Scientist: The target is a C-type lysozyme inhibitor domain-containing protein from Gammaproteobacteria: MADEVTHTQYACDDSKTLDVVYIGDYAVIQQMDELIPMKRAVSGSGMRYVPLNKDYIYELWGKGSNMNLSTYDGKKNEDILSNCKP

The starting nanobody is: EVQLVESGGGLVQPGGSLTLSCAASGFTVSSDPMAWYRQAPGKKRELVAYIRIAGIARYMDSVKGRFTISRDNAKNSVYLQMNSLRAEDTAVYYCAKFEVIESGDDYSYLIYWGQGTLVTVSS

Backbone model:
């Protein structure tokens, strides 16, 4: 069986954009000139993706159609891209 | 106890250079991803550069080609070499260490912060 592949371009705060390619339970984002494969992770009521390689520092997360890209400090996210909407 | 102590900040003219240092204790700097962030007055703290455990460095677009992150395992330190400084580089610069927190098949990060060092780029 083949996984569905989709590309979503989000408009984020500060006139920034985020491109995500979703492949089943995986996602790929681009940050700092790197393509970063991510996998879906446990989340309460939303969506959360973490990098396949733990040597990366990003977290992609959101609810509904809104997404955020951040680094996480154990208390609150240090957002890189906020309020990202398709 | 994880501690990060930044130094090397100061006043510099546009076009000048500074080297920031981050002395680490309580862990080995090559064992975790390390980063520099900065926060300008009235702005959110932003990721400037990070260095992966594998030694690969990455930079935000506005500093690429001007800044270099590096580490010295013998001194257990991380550096940010800043060249061709501009007024917009004025900020408090923070060293950060990432600790992987694993739970089952999942994980997240805990970030440890230094106290920050002020860089002012002014004519």
């Amino acid at each position: 069986m083949a996984d569905e592949v989709t590309h979503t371009q989000y408009a984020c705060d500060d006139s920034k954009t985020l491109d995500v390619v979703y492949i089943g339970d995986y996602a790929v984002i681009q940050q700092m000139d790197e393509l970063i494969p991510m996998k879906r992770a446990v989340s309460g009521s939303g969506m959360r993706y973490v990098p396949l390689n733990k040597d990366y520092i990003y977290e992609l997360w959101g609810k509904g159609s809104n997404m955020n890209l951040s680094t996480y400090d154990g208390k609150k996210n240090e957002d890189i891209l906020s309020n990202c909407k398709p | 106890e994880v501690q990060l102590v930044e130094s090397g900040g100061g006043l510099v003219q546009p076009g000048g250079s500074l080297t920031l240092s981050c002395a680490a204790s309580g862990f080995t700097v090559s064992s975790d991803p390390m980063a520099w962030y900065r926060q300008a007055p009235g702005k959110k703290r932003e990721l400037v550069a990070y260095i992966r455990i594998a030694g690969i460095a990455r930079y935000m677009d506005s500093v690429k080609g001007r800044f270099t992150i590096s580490r010295d395992n013998a001194k257990n330190s991380v550096y940010l070499q800043m060249n061709s400084l501009r007024a917009e580089d004025t900020a408090v610069y923070y060293c950060a260490k990432f600790e992987v927190i694993e739970s089952g098949d999942d994980y997240s990060y805990l970030i440890y912060w230094g106290q920050g060092t002020l860089v002012t780029v002014s004519s």

Colleague: All structures and binding changes here are computed predictions, not laboratory measurements.

Scientist: With each chain numbered sequentially, how does the nanobody mutant F98H+V100L rank against the start?

Colleague: Above it in predicted binding, so it becomes the parent sequence. In CDR3, His98 keeps phenylalanine's contact with target Ile57 and adds Thr71, while Leu100, like valine, lies against target Lys54. A polar ring may suit that partly polar patch, but either mutation could be responsible.

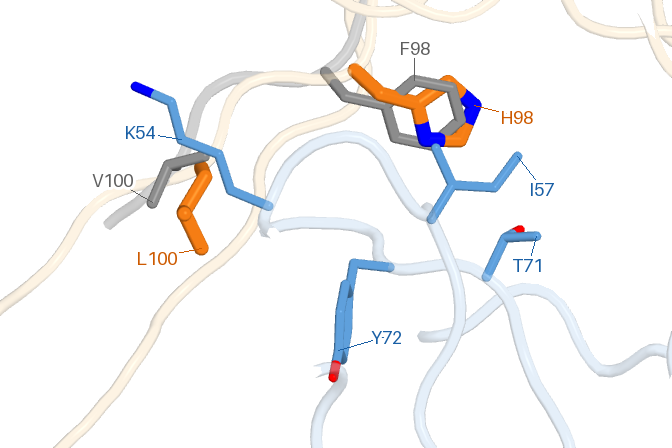
F98H+V100L near target Lys54, Ile57 and Thr71, with old side chains gray, new ones orange and target residues blue. Throughout, dashed lines are the polar contacts of just the one model drawn; the discussion ignores those that don't recur across predictions.

Scientist: What is the expected effect of Y50F?

Colleague: Essentially none, so the parent sequence stays. This CDR2 ring still rests on target Met32, Ile57 and Tyr58 but loses its hydrogen bond to Glu34, suggesting the hydroxyl is dispensable.

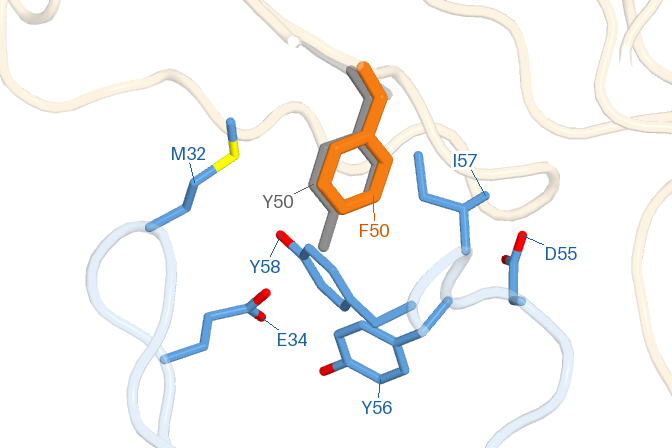
Y50F beside target Met32, Glu34, Ile57 and Tyr58.

Scientist: Explain what R58K+H98F does to binding.

Colleague: It is predicted to impair it. In CDR2, Lys58 preserves arginine's contact with target Met32 and salt bridge to Glu34, and Phe98 touches the same residues as histidine. These contacts don't explain the decline.

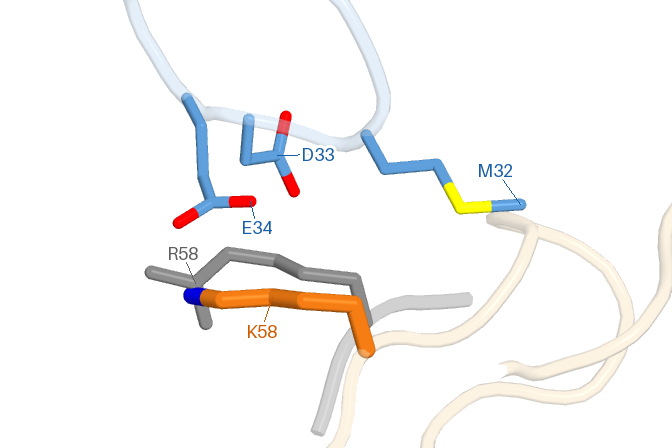
R58K beside target Met32, Asp33 and Glu34.

Scientist: Where does P33S+Y50W+R58W rank?

Colleague: Far below the parent sequence, with no reliably predicted complex. Pro33 in CDR1 normally sits against target Asp55 and Ile57, while binder Tyr50 and Arg58 share target Met32 and Glu34. Two tryptophans may crowd that patch, and neither can form a salt bridge, though the serine could also contribute.

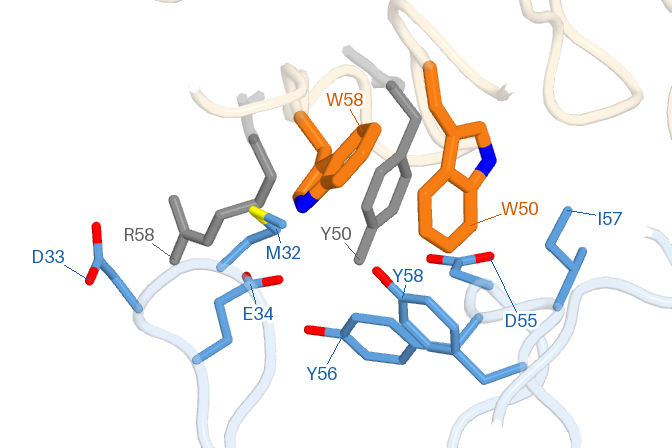
Y50W+R58W near target Met32, Glu34 and Ile57.

Scientist: What effect should I expect from R52Y?

Colleague: Greatly diminished predicted binding, with no dependable placement of the nanobody. Arg52 in CDR2 forms a salt bridge to target Glu34, lies against Asp55 and hydrogen-bonds to Tyr56. Neutral tyrosine probably cannot replace a long, positive side chain amid those acids.

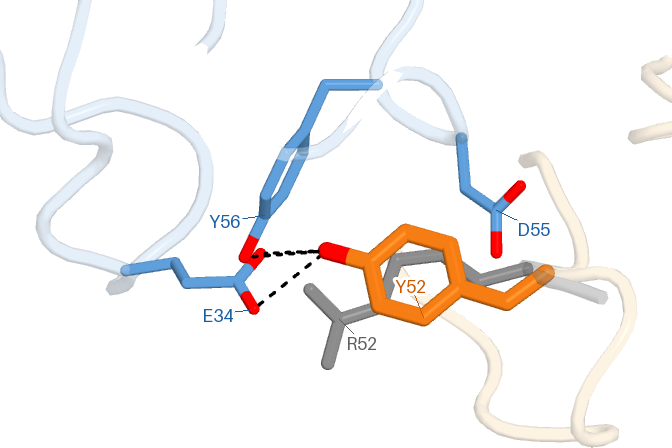
R52Y beside target Glu34, Asp55 and Tyr56.

Scientist: What does R58M+L100Q+I111R do?

Colleague: It impairs modelled binding. Met58 gives up the salt bridge to target Glu34, while Gln100 still touches target Lys54. Arg111 in CDR3 trades packing along target Thr71 to Asp73 for a hydrogen bond to Thr71's backbone and a salt bridge to Glu78. The new polar contacts apparently fail to offset the combined losses.

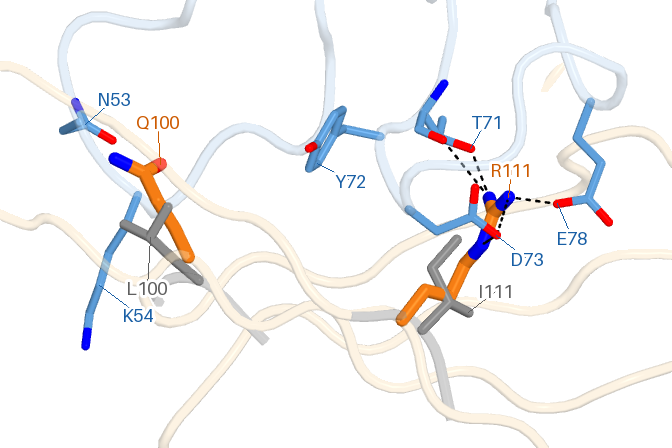
L100Q+I111R near target Lys54, Thr71 and Glu78.

Scientist: How does D106Y+Y107G compare with the parent sequence?

Colleague: Its predicted binding ranks lower. In CDR3, Asp106 pairs with target Arg48, while Tyr107 bonds to that arginine through its backbone and covers target Val50. Both replacements merely graze Arg48. Lost charge, lost packing or glycine's flexibility could each matter.

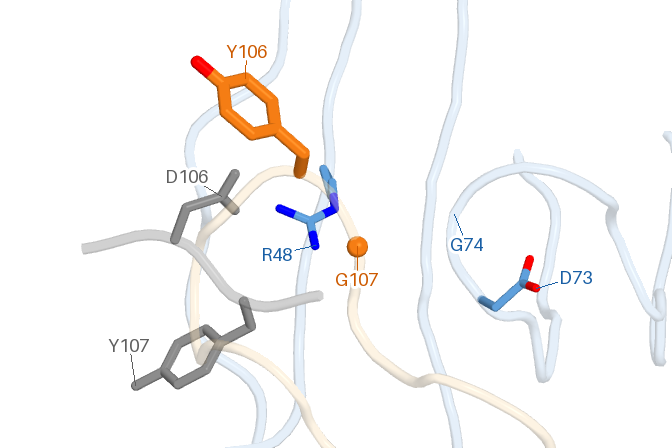
D106Y+Y107G near target Arg48, Asp73 and Gly74, with the old binder overlaid on the new pose.

Scientist: What is expected of H98I?

Colleague: It is expected to diminish binding. Isoleucine retains the contact with target Ile57 but misses Thr71, and binder Tyr109 loses its backbone bond to target Gly74. Hydrophobicity alone seems insufficient here.

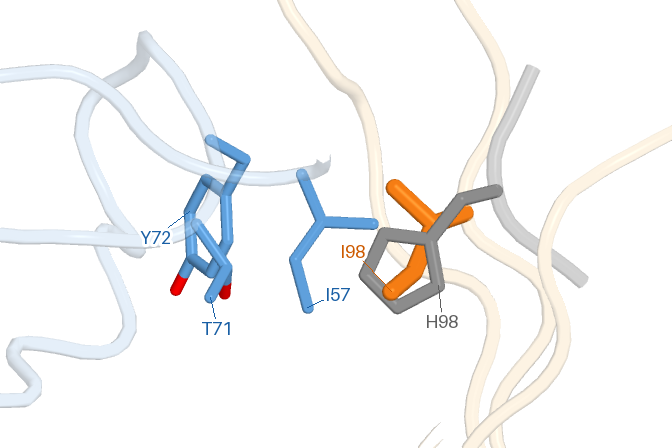
H98I beside target Ile57, Thr71 and Tyr72.

Scientist: Explain the effect of R52H+I53Y.

Colleague: It severely impairs predicted binding, leaving the complex uncertain. Histidine is shorter than arginine and mostly neutral, so it probably cannot sustain the salt bridge to target Glu34, consistent with R52Y. Replacing Ile53, which leans on target Asp55 and bonds to it through the backbone, may add to the damage.

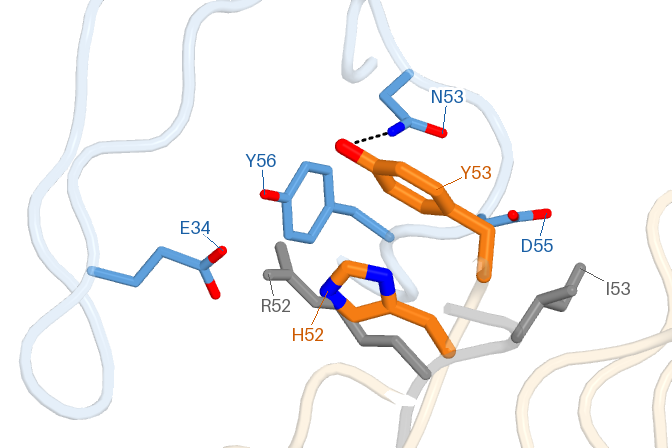
R52H+I53Y near target Glu34, Asp55 and Tyr56.

Scientist: How should A54S+S108T+Y109V be ranked?

Colleague: Higher in predicted binding, making it the new parent sequence. Ser54 in CDR2 keeps alanine's backbone bond to target Asp55 and adds one from its hydroxyl. In CDR3, Thr108 brushes target Arg48 and Asp73, where serine has no steady partner. Val109 stays against target Tyr72, gains Glu59 and moves its backbone pairing from Gly74 to Asp73.

Branched valine favors extended backbones, which may suit the neighboring target strand, though this mutant cannot apportion credit. The gain comes despite binder Asp106 losing its salt bridge.

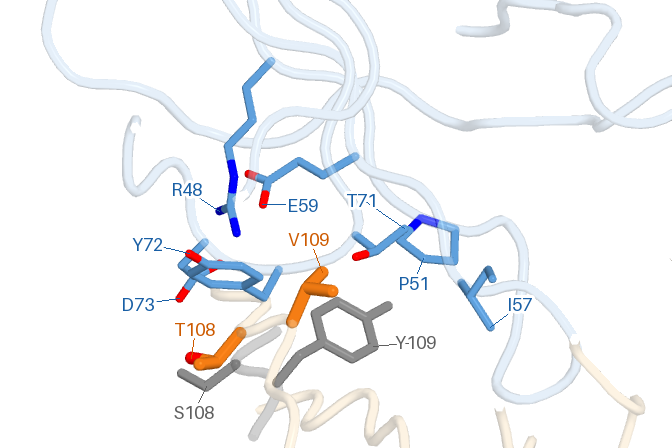
S108T+Y109V near target Arg48, Glu59, Tyr72 and Asp73.

Scientist: What is the expected effect of L100V+V109K?

Colleague: Diminished binding is expected. Leu100 spans target Pro51, Asn53 and Lys54 in this parent sequence, whereas the shorter valine reaches only Lys54. Lys109 bonds to target Ile57's backbone but loses the backbone pairing with Asp73. Either loss could count.

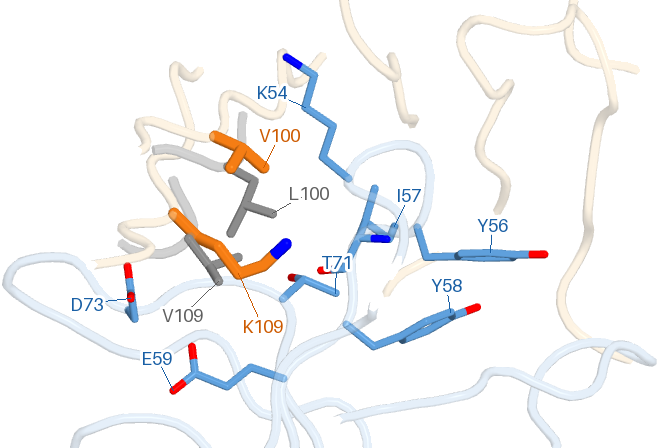
L100V+V109K near target Lys54, Ile57, Glu59 and Asp73.

Scientist: What does H98F do by itself?

Colleague: It sharply impairs predicted binding, and no trustworthy arrangement emerges. That isolates His98 as important in this background. Its smaller, polar ring plausibly fits against target Ile57 and Thr71 better than phenylalanine does.

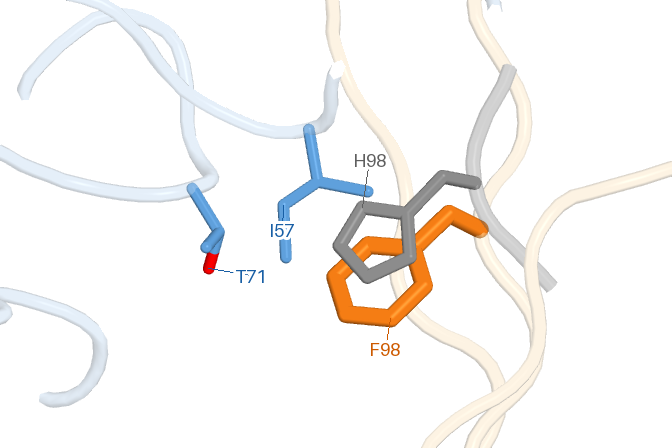
H98F beside target Ile57 and Thr71.

Scientist: Where does S31T+T108D stand?

Colleague: Below the parent sequence in modelled binding. Thr31 in CDR1 turns a glancing contact with target Lys54 into a backbone hydrogen bond, while Asp108 only skims target Arg48 and leaves Asp73. Repulsion from Asp73 is possible, but binder Arg45 also loses its salt bridge to target Glu78, so the cause is unclear.

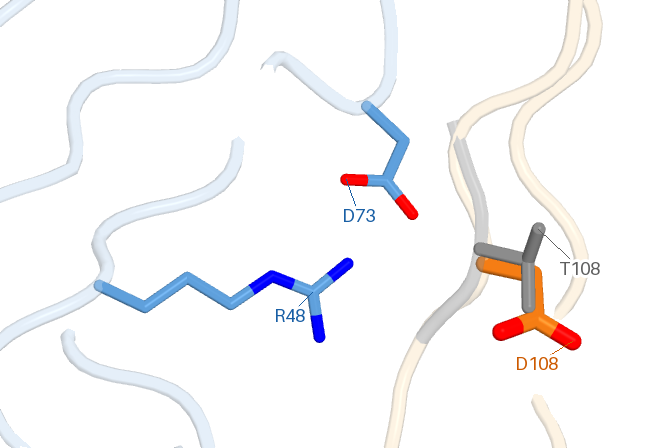
T108D beside target Arg48 and Asp73.

Scientist: What should I expect from H98F+V109Y?

Colleague: A large drop in predicted binding. Phe98 keeps histidine's neighbors, but Tyr109 abandons target Glu59, Tyr72 and Asp73 for Lys54 and Ile57. Since H98F is damaging alone, this mutant cannot establish tyrosine's share.

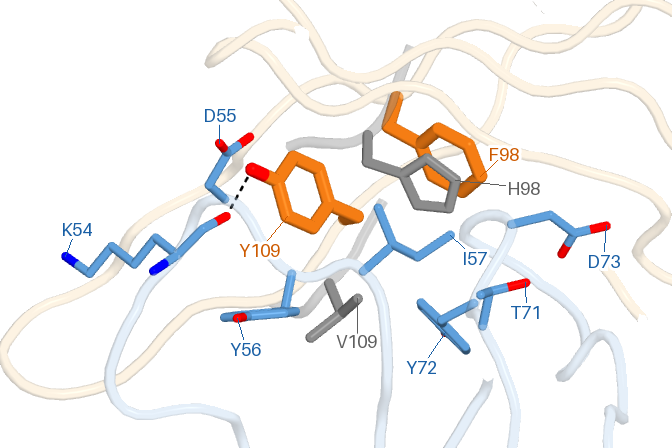
H98F+V109Y near target Lys54, Ile57, Thr71 and Tyr72.

Scientist: Then explain what V109Y does alone.

Colleague: It greatly impairs computed binding. Tyrosine touches target Val50, Pro51 and Tyr72 and bonds to Tyr58's backbone, but forfeits the Glu59 contact and Asp73 backbone pairing. Valine itself therefore matters, perhaps because its compactness lets CDR3 lie properly along the target.

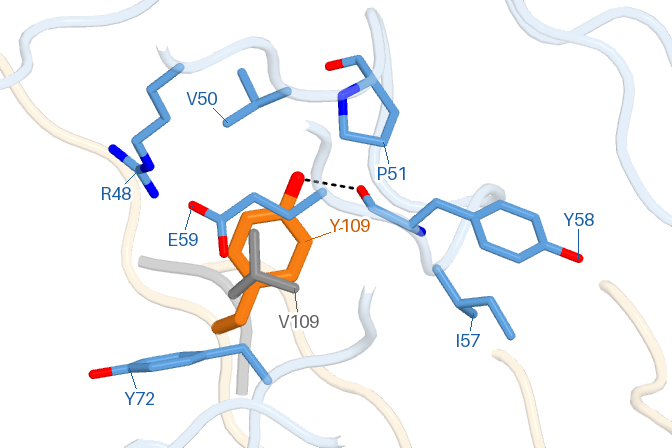
V109Y among target Val50, Pro51, Tyr58, Glu59 and Tyr72.

Scientist: How does Y107F rank?

Colleague: Below the parent sequence in predicted binding. Phenylalanine keeps the backbone bond to target Arg48 and the packing against Lys39 and Val50. It loses the hydrogen bond to Lys39 and the Ala41 contact, so a large ring here may need its hydroxyl to sit comfortably.

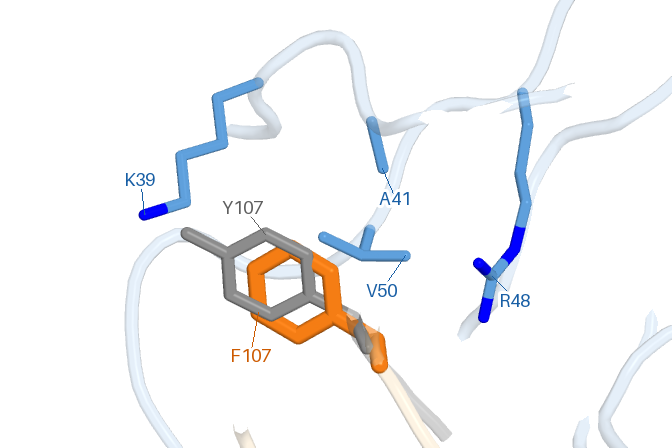
Y107F beside target Lys39, Ala41, Arg48 and Val50.

Scientist: What effect is expected from H98Y+Y107L+V109K?

Colleague: Much weaker predicted binding. Tyr98 still meets target Ile57 and Thr71, but Leu107 retains only a faint touch on target Arg48, without the backbone bond or Val50 packing. Lys109 bonds to the backbone of target Tyr56 and Tyr58 instead of Asp73. CDR3 seems to lose its anchoring, though no single mutation can be blamed.

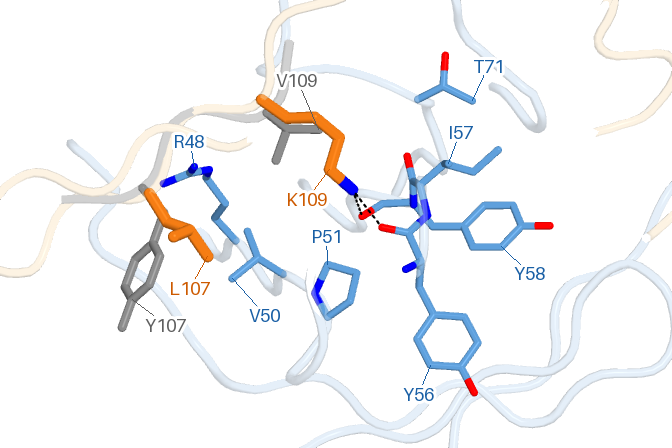
Y107L+V109K near target Arg48, Val50, Tyr56 and Tyr58.

Scientist: What does I101Y+V109R do to binding?

Colleague: It is predicted to impair it. Neither residue at CDR3 position 101 has a lasting target contact. Arg109 keeps the pairing with target Asp73 and bonds to the backbone of Tyr56 and Ile57, but leaves Glu59, while binder Leu100 loses target Pro51 and Asn53. Extra bulk at either position may displace the loop.

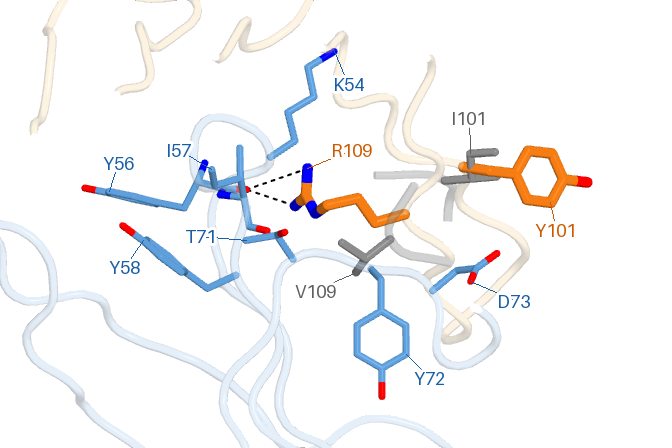
I101Y+V109R with target Tyr56, Ile57, Tyr72 and Asp73.

Scientist: How does Y107V rank against the parent sequence?

Colleague: Above it in predicted binding, so it is carried forward. Valine keeps the backbone bond to target Arg48 and the Val50 contact while giving up Lys39 and Ala41, and binder Ser31 gains a backbone bond to target Lys54. The hydrogen bond to Lys39 is thus not essential. A compact, branched residue may support this backbone geometry better than a ring.

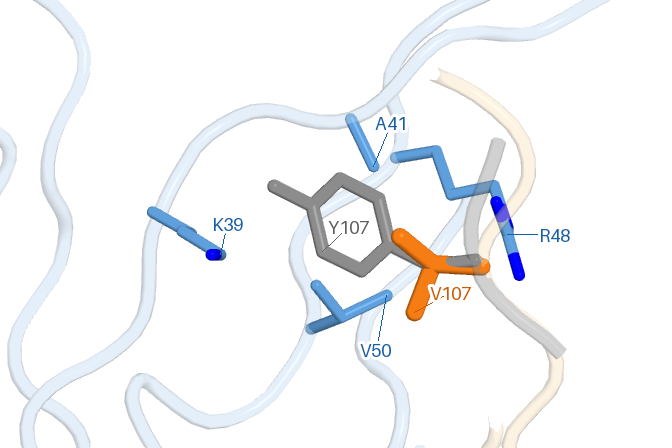
Y107V beside target Lys39, Ala41, Arg48 and Val50.

Scientist: Which design is best overall?

Colleague: The one carrying A54S+F98H+V100L+Y107V+S108T+Y109V. Its predicted binding ranks far above the start, with moderate confidence in the modelled interface: EVQLVESGGGLVQPGGSLTLSCAASGFTVSSDPMAWYRQAPGKKRELVAYIRISGIARYMDSVKGRFTISRDNAKNSVYLQMNSLRAEDTAVYYCAKHELIESGDDVTVLIYWGQGTLVTVSS

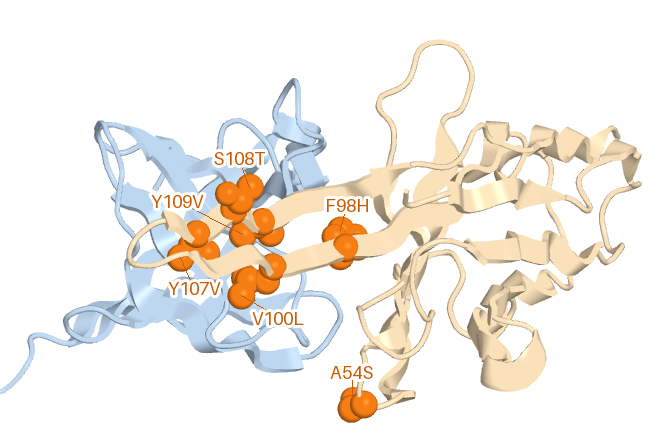
The final complex, with the target pale blue, the binder pale orange and side chains that differ from the start as orange spheres.

Scientist: What does this target want from a binder?

Colleague: The predictions favor a CDR2 that brings positive charge to target Glu34 and hydrogen bonds to Asp55. Arg52 has the clearest support, while Arg58 and Ser54 fit that picture but change only in combinations. At binder position 50, either tyrosine or phenylalanine serves to cover target Met32 and Ile57.

In CDR3, they favor histidine at 98 against target Ile57 and Thr71, and compact valines at 107 and 109, whose backbones bond to target Arg48 and the strand around Tyr72, respectively. Leu100 and Ile111 supply further packing, though their individual worth is less certain.

They disfavor neutral rings in place of Arg52, phenylalanine or isoleucine at 98, phenylalanine at 107 and tyrosine at 109. Mutants with long, positive residues at 109 or paired tryptophans at 50 and 58 also fare poorly, albeit alongside other mutations. Overall, the predictions favor side chains that let the loops settle against the target, and an added hydrogen bond or salt bridge is no guarantee of improvement.